Mutating a nanobody against acetylglutamate kinase

The target is acetylglutamate kinase: MRVGVEMLYYEQNVDYPPFTLSRAQMELRDRVRMLWEQHDTWTLSAITSLVFGLPNADAVVSRLLRNPDDFKQVLQLYYGERIASNFRDLLKAHLSIAADLVNAAKAGDANAANAIERKWYANADAIAVLLGSINPYWPQEQWRRMLYRHLELVKRIAVDMLNGRYPASIAAYDENELHTLVMADVMSGGIIHQFHIT

The starting nanobody, numbered sequentially along its chain, is: QVQLQESGGGLVQAGGSLRLSCAASGRTSRLYLMGWFRQAPGKEREFVAAVRWVAPITYNADSVKGRFTISRDNAKNTVSLQMNSLKPEDTAVYYCAAEVKPPGSIRSDIYWGQGTQVTVSS

This is the structural model for those sequences.
């Protein structure tokens, strides 16, 4: 079941308030923010190249698929190789399913697009399960709702682009960028709290 | 530039309630986080509560959990703090804070209000 634009909130005891971070806390936050910004950057590039059939599409998709490896390098420092690799693999699948969805939508194959979209949301559920299982400051339901919102925005970027609504596609990207920064700060904030980074 | 206007402070008896409001104006299209800090005389400014602007995730300091509720109204660019079961220890100047995320930066701009006095008498 999906929630519209309103997300359920949760109460959290905050020892590390979001407005004031130590140097070490800020460095982690900034690193995770960069990972999510690069995720957005290469997602937009990949959507653009696929939608318009650009000759660079394979190279751009290849670069986007490096982003999960970059996430692994950060998560591995805290959760070890096995967990970080599981996240990397789920995120790689996430990006591959998104590319498949764009291609199905471009082809006008509504049945394929719907089936792929269901797989995309099931993959998001799996990511939320993983994250919720490893950090008590990462409630699974909160991650599911944040990921669903992200997927909705990415779909809007692609659909508006396919239909020639370019200003609307860009507005959806800007909204998505701010949303993924929330996801980034939830991610780094949970690590800061769980591992007592000071 | 973002400007923050606080209201709702005052004098109240212990056990009473107050509602603070903070309205943001100016370049608010990239509001990211709004919240409240407080500072009692001779003490450092301390975090009270915050709410994320894009997703309504809230944060509360332990000292106010269960007594204070933060809320937002995105249409009015306003954050509110409902303070119930007030104690003399809650006496402080309460400051509104806003984080704005400029495009193309991994850093944020943080804006502060001028503060509003809350006094809880025993």
């Amino acid at each position: 079941m999906r929630v519209g634009v309103e997300m359920l909130y949760y109460e959290q005891n905050v020892d590390y308030p979001p407005f004031t971070l130590s140097r070490a806390q800020m460095e982690l936050r900034d690193r995770v923010r960069m990972l999510w910004e690069q995720h957005d950057t290469w997602t937009l590039s990949a959507i653009t190249s696929l939608v318009f059939g650009l000759p660079n599409a394979d190279a751009v998709v290849s670069r986007l698929l490096r982003n999960p490896d970059d996430f692994k390098q950060v998560l591995q420092l805290y959760y070890g190789e096995r967990i970080a690799s599981n996240f990397r693999d789920l995120l790689k699948a996430h990006l591959s399913i998104a590319a498949d969805l764009v291609n199905a939508a471009k082809a006008g194959d509504a049945n394929a697009a719907n089936a792929i979209e269901r797989k995309w949301y099931a993959n998001a559920d799996a990511i939320a399960v993983l994250l919720g299982s490893i950090n008590p400051y990462w409630p699974q339901e909160q991650w599911r709702r944040m990921l669903y919102r992200h997927l909705e925005l990415v779909k809007r970027i692609a659909v508006d682009m396919l239909n020639g609504r370019y200003p609307a596609s860009i507005a959806a990207y800007d909204e998505n960028e701010l949303h993924t920064l929330v996801m980034a700060d939830v991610m780094s904030g949970g690590i800061i709290h769980q591992f007592h980074i000071t | 530039q973002v400007q923050l206007q606080e209201s709702g402070g005052g004098l109240v008896q212990a056990g009473g309630s107050l509602r603070l409001s903070c309205a943001a104006s100016g370049r608010t299209s990239r509001l990211y986080l709004m919240g409240w800090f407080r500072q009692a005389p001779g003490k450092e400014r301390e975090f009270v509560a915050a709410v994320r602007w894009v997703a309504p995730i809230t944060y509360n300091a332990d000292s106010v959990k269960g007594r204070f509720t933060i809320s937002r109204d995105n249409a009015k660019n306003t954050v509110s703090l409902q303070m119930n079961s007030l104690k003399p220890e809650d006496t402080a100047v309460y400051y509104c804070a806003a984080e704005v995320k400029p495009p193309g930066s991994i850093r944020s701009d943080i804006y502060w209000g001028q503060g509003t006095q809350v006094t809880v008498s025993s």

All structures and binding effects here are computed predictions, with nothing measured by experiment.

Does L33F, in the binder's CDR1, do anything to binding at all?

Prediction: Yes, it weakens it. L33 packs against target P18 and F19. With phenylalanine the complex cannot be modelled reliably, so crowding by the ring is only a guess. The starting nanobody remains the working design.

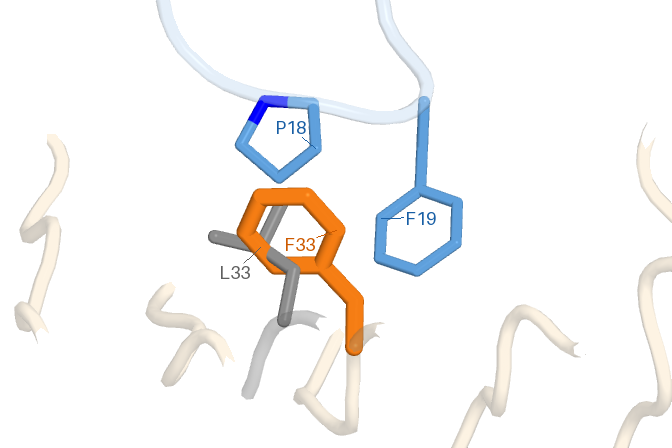
L33F beside target P18 and F19, with the old side chain gray, the new one orange and target residues blue. Each close-up shows one of several predicted models, with close polar atoms joined by dashes; the description keeps to bonds found in a majority of the models.

Is the S108F design worth synthesizing if the goal is tighter binding?

Prediction: Probably not; binding looks unchanged. In CDR3, serine's hydrogen bond to target R33 gives way to ring packing on that arginine. Binder E99 loses its salt bridge to R33, while binder K101 gains one to target E177, perhaps balancing the loss. S108 stays.

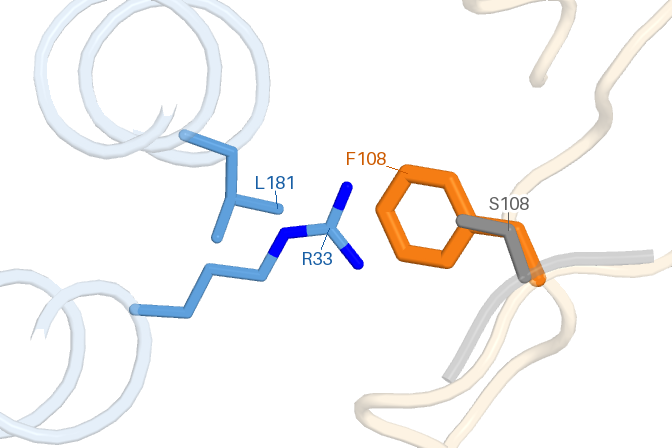
S108F with target R33 and L181.

Does K101I compromise binding relative to the working design?

Prediction: No, it's an improvement. The CDR3 lysine lies against target L178 and L181, whereas isoleucine touches only L181. An uncharged, greasy side chain may suit this surface better. Elsewhere, binder V51 and P56 gain packing on target Y9, and P56 forms a backbone hydrogen bond with target Y10, although binder I57 leaves target Q142. K101I joins the working design.

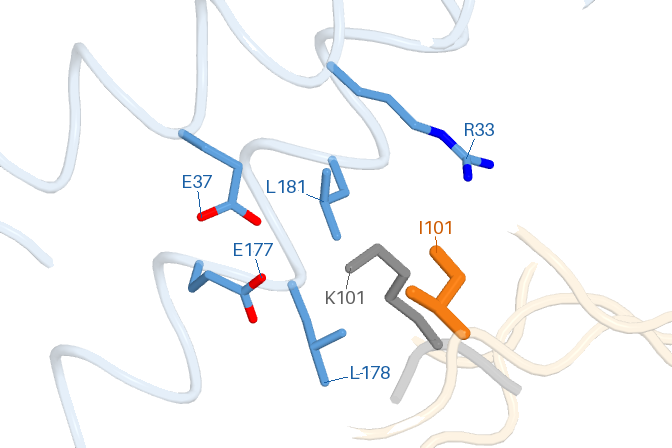
K101I with target R33, E177, L178 and L181.

Where does the G35L design land relative to the working design?

Prediction: Far below it. G35, in CDR1, only grazes target F19, and the leucine design finds no dependable binding position. There is probably no room here for so large a side chain. Glycine stays.

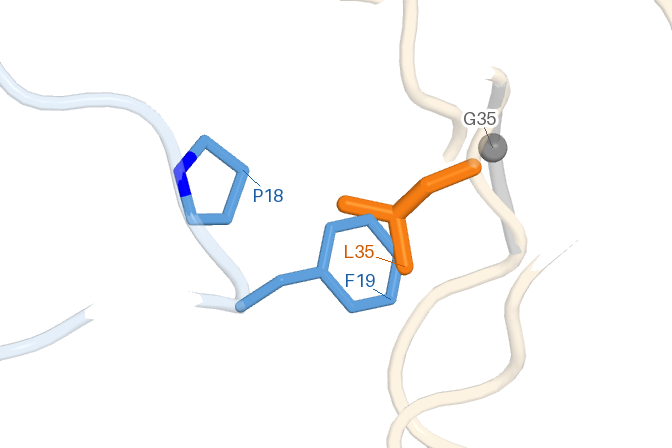
G35L laid onto the earlier design's pose, beside target P18 and F19.

Suppose I106V is introduced into CDR3. What happens to binding?

Prediction: Probably little change at all. Valine gives up isoleucine's packing on target D30 and E37, but keeps that on R33 and M34, along with the backbone hydrogen bond to R33. The extra reach seems dispensable. The working design keeps I106.

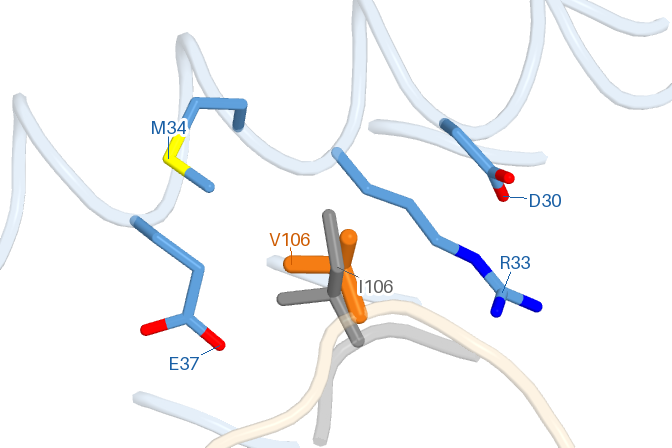
I106V with target D30, R33, M34 and E37.

Does R107K have any effect on binding?

Prediction: Not really, it's neutral. Both side chains form a salt bridge from CDR3 to target D30, suggesting that either positive group serves. New packing between binder A50 and target F19 brings no evident benefit, and R107 stays.

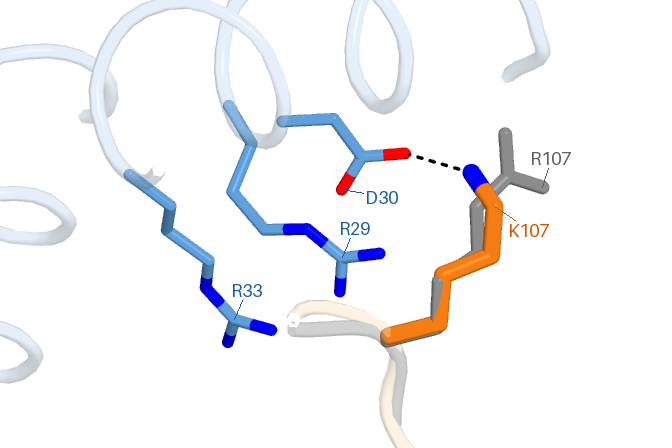
R107K with target R29, D30 and R33.

Is Y59G worth making for tighter binding?

Prediction: No, it probably binds worse. The CDR2 tyrosine rests on target Q12, V14 and P18, while glycine merely brushes Q12 and V14. Binder V54 and I57 gain contacts, but these apparently cannot replace the ring and the packing lost at binder F37, F47 and V51. Y59 stays.

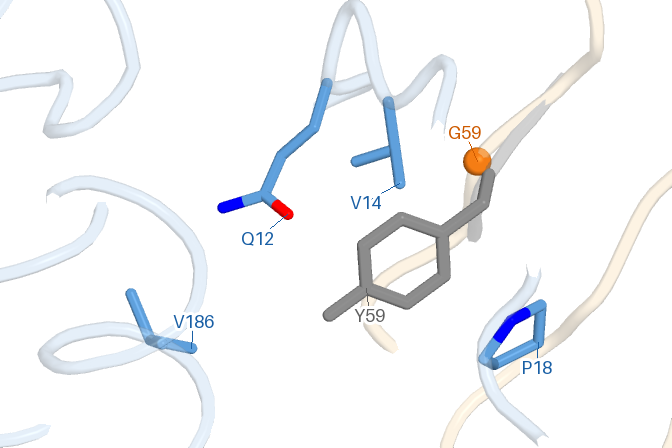
Y59G with target Q12, V14 and P18.

Does A97W compromise binding?

Prediction: Yes, severely. The small CDR3 alanine sits against target F19, and tryptophan yields no trustworthy model of the complex. Its bulk may fill space that F19 needs. A97 stays.

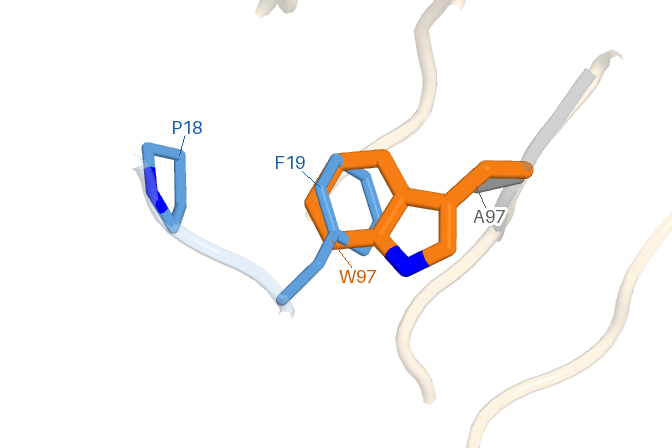
A97W laid onto the earlier design's pose, beside target P18 and F19.

Where does L33Y land relative to the working design?

Prediction: Below it. Tyrosine keeps leucine's contacts with target P18 and F19 and also reaches target M7, but the binder shifts. Among the losses is the salt bridge from binder R52 to target D185. As with phenylalanine, the ring may be too large for this spot. L33 stays.

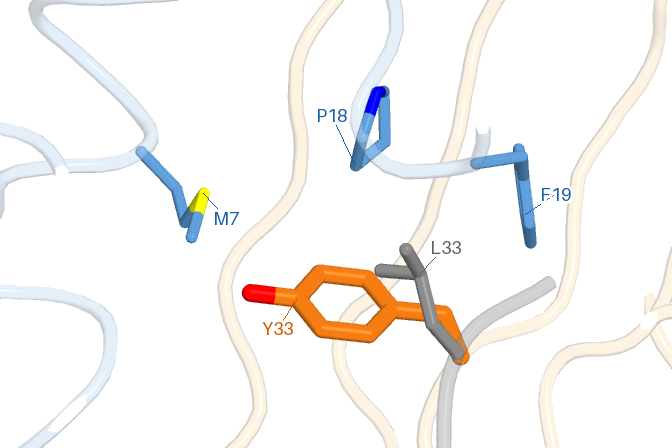
L33Y with target M7, P18 and F19.

Suppose E99P is introduced into CDR3. What happens to binding?

Prediction: It probably weakens greatly. Glutamate packs against target F19 and pairs with target R33, despite lying near the target's negative D185. The proline design has no reliable placement. Proline removes the charge and constrains the backbone, and either could be responsible. E99 stays.

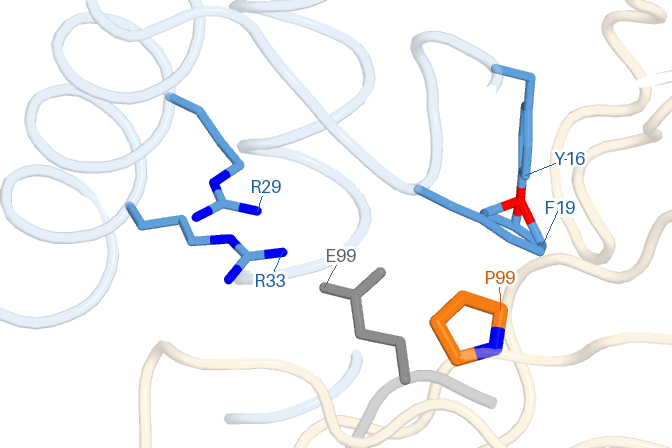
E99P with target Y16, F19, R29 and R33.

Does S108Q do anything to binding?

Prediction: Yes, it weakens it. Glutamine hydrogen-bonds to target R33 as serine does, but binder E99 loses its salt bridge to R33, and binder R107 approaches the like charge of target R29. Binder Y32 and F37 also lose some packing. The longer side chain may unsettle its charged neighbors. S108 stays.

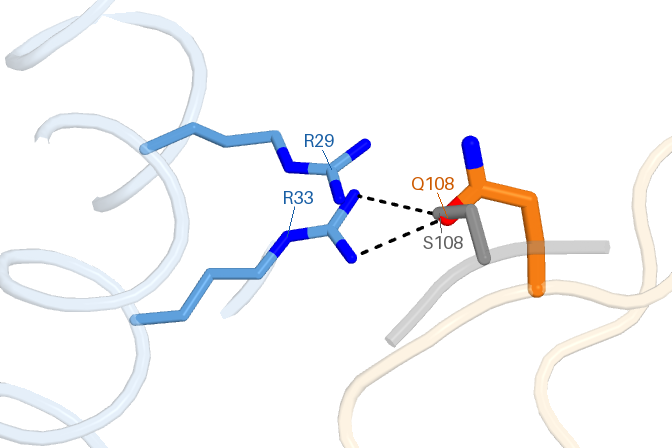
S108Q with target R29 and R33.

Is the Y32H design worth synthesizing for tighter binding?

Prediction: Yes, the expected gain is large. In CDR1, histidine keeps tyrosine's packing on target L181 and V182 and its hydrogen bond to target D185. It gives up packing on D185 and hydrogen bonds to the L181 and V182 backbone. Binder I57 gains contact with target Q142 and binder I101 with target R33, while some other packing disappears. The smaller ring may fit this helix better, but the contacts do not explain so large a gain. Y32H joins K101I in the working design.

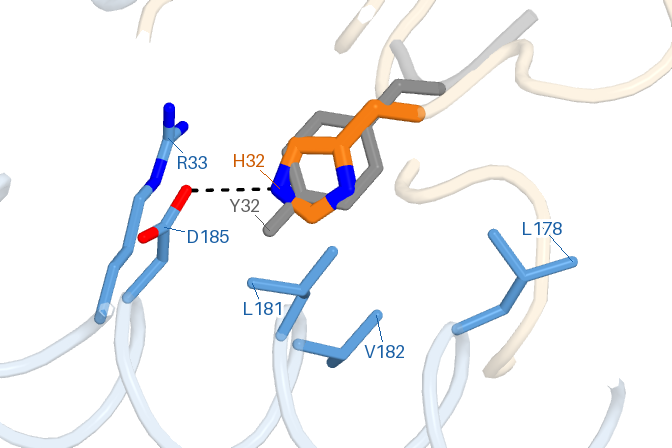
Y32H with target L181, V182 and D185.

Does S108K compromise binding relative to the working design?

Prediction: Yes, badly. Serine's hydrogen bond to target R33 disappears, and lysine puts a positive charge near target R29. The binder shifts, and its I57, Y59 and E99 lose packing on target Q142, V14 and F19, respectively. Charge repulsion is a likely cause. S108 stays.

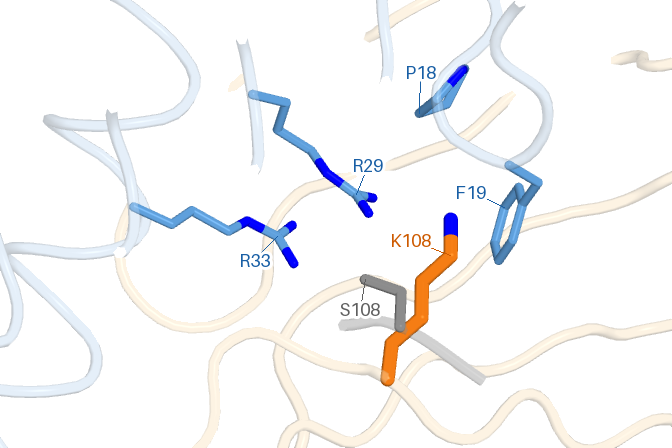
S108K with target F19, R29 and R33.

With H32 now in the binder, where does L33Y land?

Prediction: Far below the working design. Tyrosine touches target P18 and F19, as leucine does. Binder F37 and Y59 gain contacts along that target loop, but binder V54 and I57 lose target L178 and Q142. The ring may be accommodated at the expense of CDR2 packing. L33 stays.

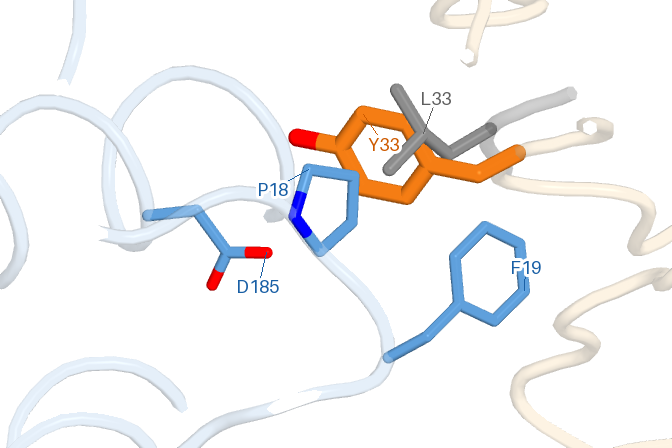
L33Y with target P18, F19 and D185.

Suppose R52Y is introduced into CDR2. What happens to binding?

Prediction: It likely improves. In the working design, R52 only packs against target V186. Tyrosine covers target V182, D185 and V186, suggesting that a broad ring suits this helix face. R52Y is carried forward.

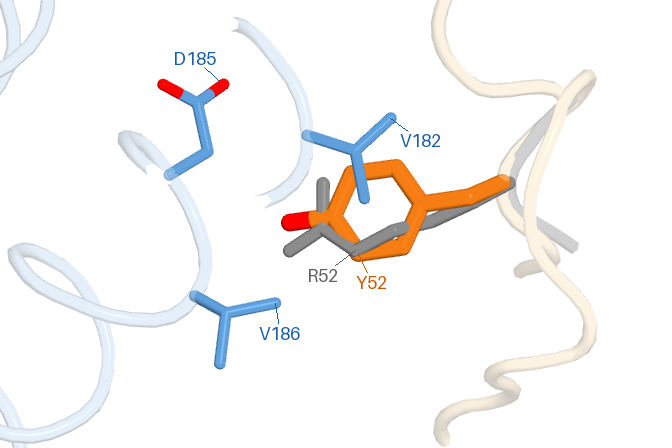
R52Y with target V182, D185 and V186.

Does Y52I change binding at all?

Prediction: Yes, it weakens it sharply. Isoleucine keeps target V182 but loses D185 and V186. Binder V54 also leaves target L178, though binder Y59 gains target P18. Hydrophobicity alone seems insufficient without tyrosine's reach. Y52 stays.

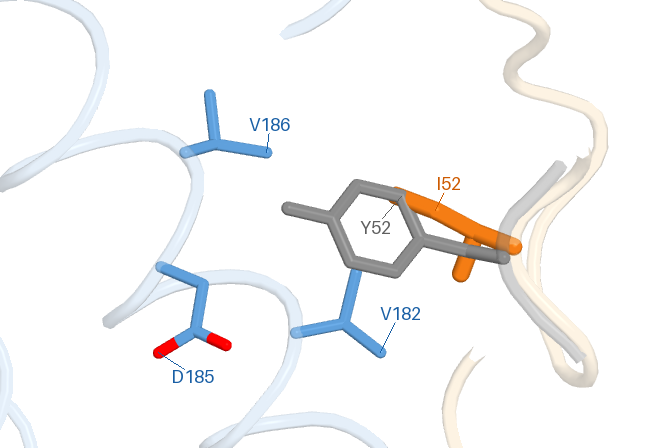
Y52I with target V182, D185 and V186.

The best design overall is Y32H/R52Y/K101I, which has a confidently modelled interface and is predicted to bind far better than the start. Its sequence is: QVQLQESGGGLVQAGGSLRLSCAASGRTSRLHLMGWFRQAPGKEREFVAAVYWVAPITYNADSVKGRFTISRDNAKNTVSLQMNSLKPEDTAVYYCAAEVIPPGSIRSDIYWGQGTQVTVSS

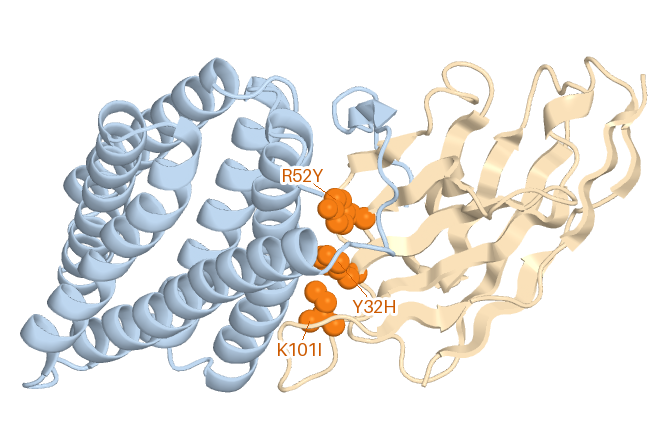
The final complex, with the target pale blue, the binder pale orange and the Y32H/R52Y/K101I side chains as orange spheres.

Along the target helix carrying L181, V182, D185 and V186, the predictions favor a binder with histidine at 32, for packing and a hydrogen bond to D185, a broad tyrosine ring at 52, and nonpolar isoleucine at 101. Around target P18 and F19, they favor keeping binder G35 and A97 small and L33 aliphatic. Binder Y59 supplies useful packing on target Q12 and V14, where neighboring binder residues form backbone hydrogen bonds with the target strand.

Facing target R29, D30 and R33, the predictions favor acidic E99 and small, polar S108 in the binder, although phenylalanine is tolerated at 108. Isoleucine or valine serves at 106, and arginine or lysine at 107. The binder changes they advise against are added bulk at 33, 35 or 97, loss of the rings at 52 or 59, proline at 99, and glutamine or especially lysine at 108.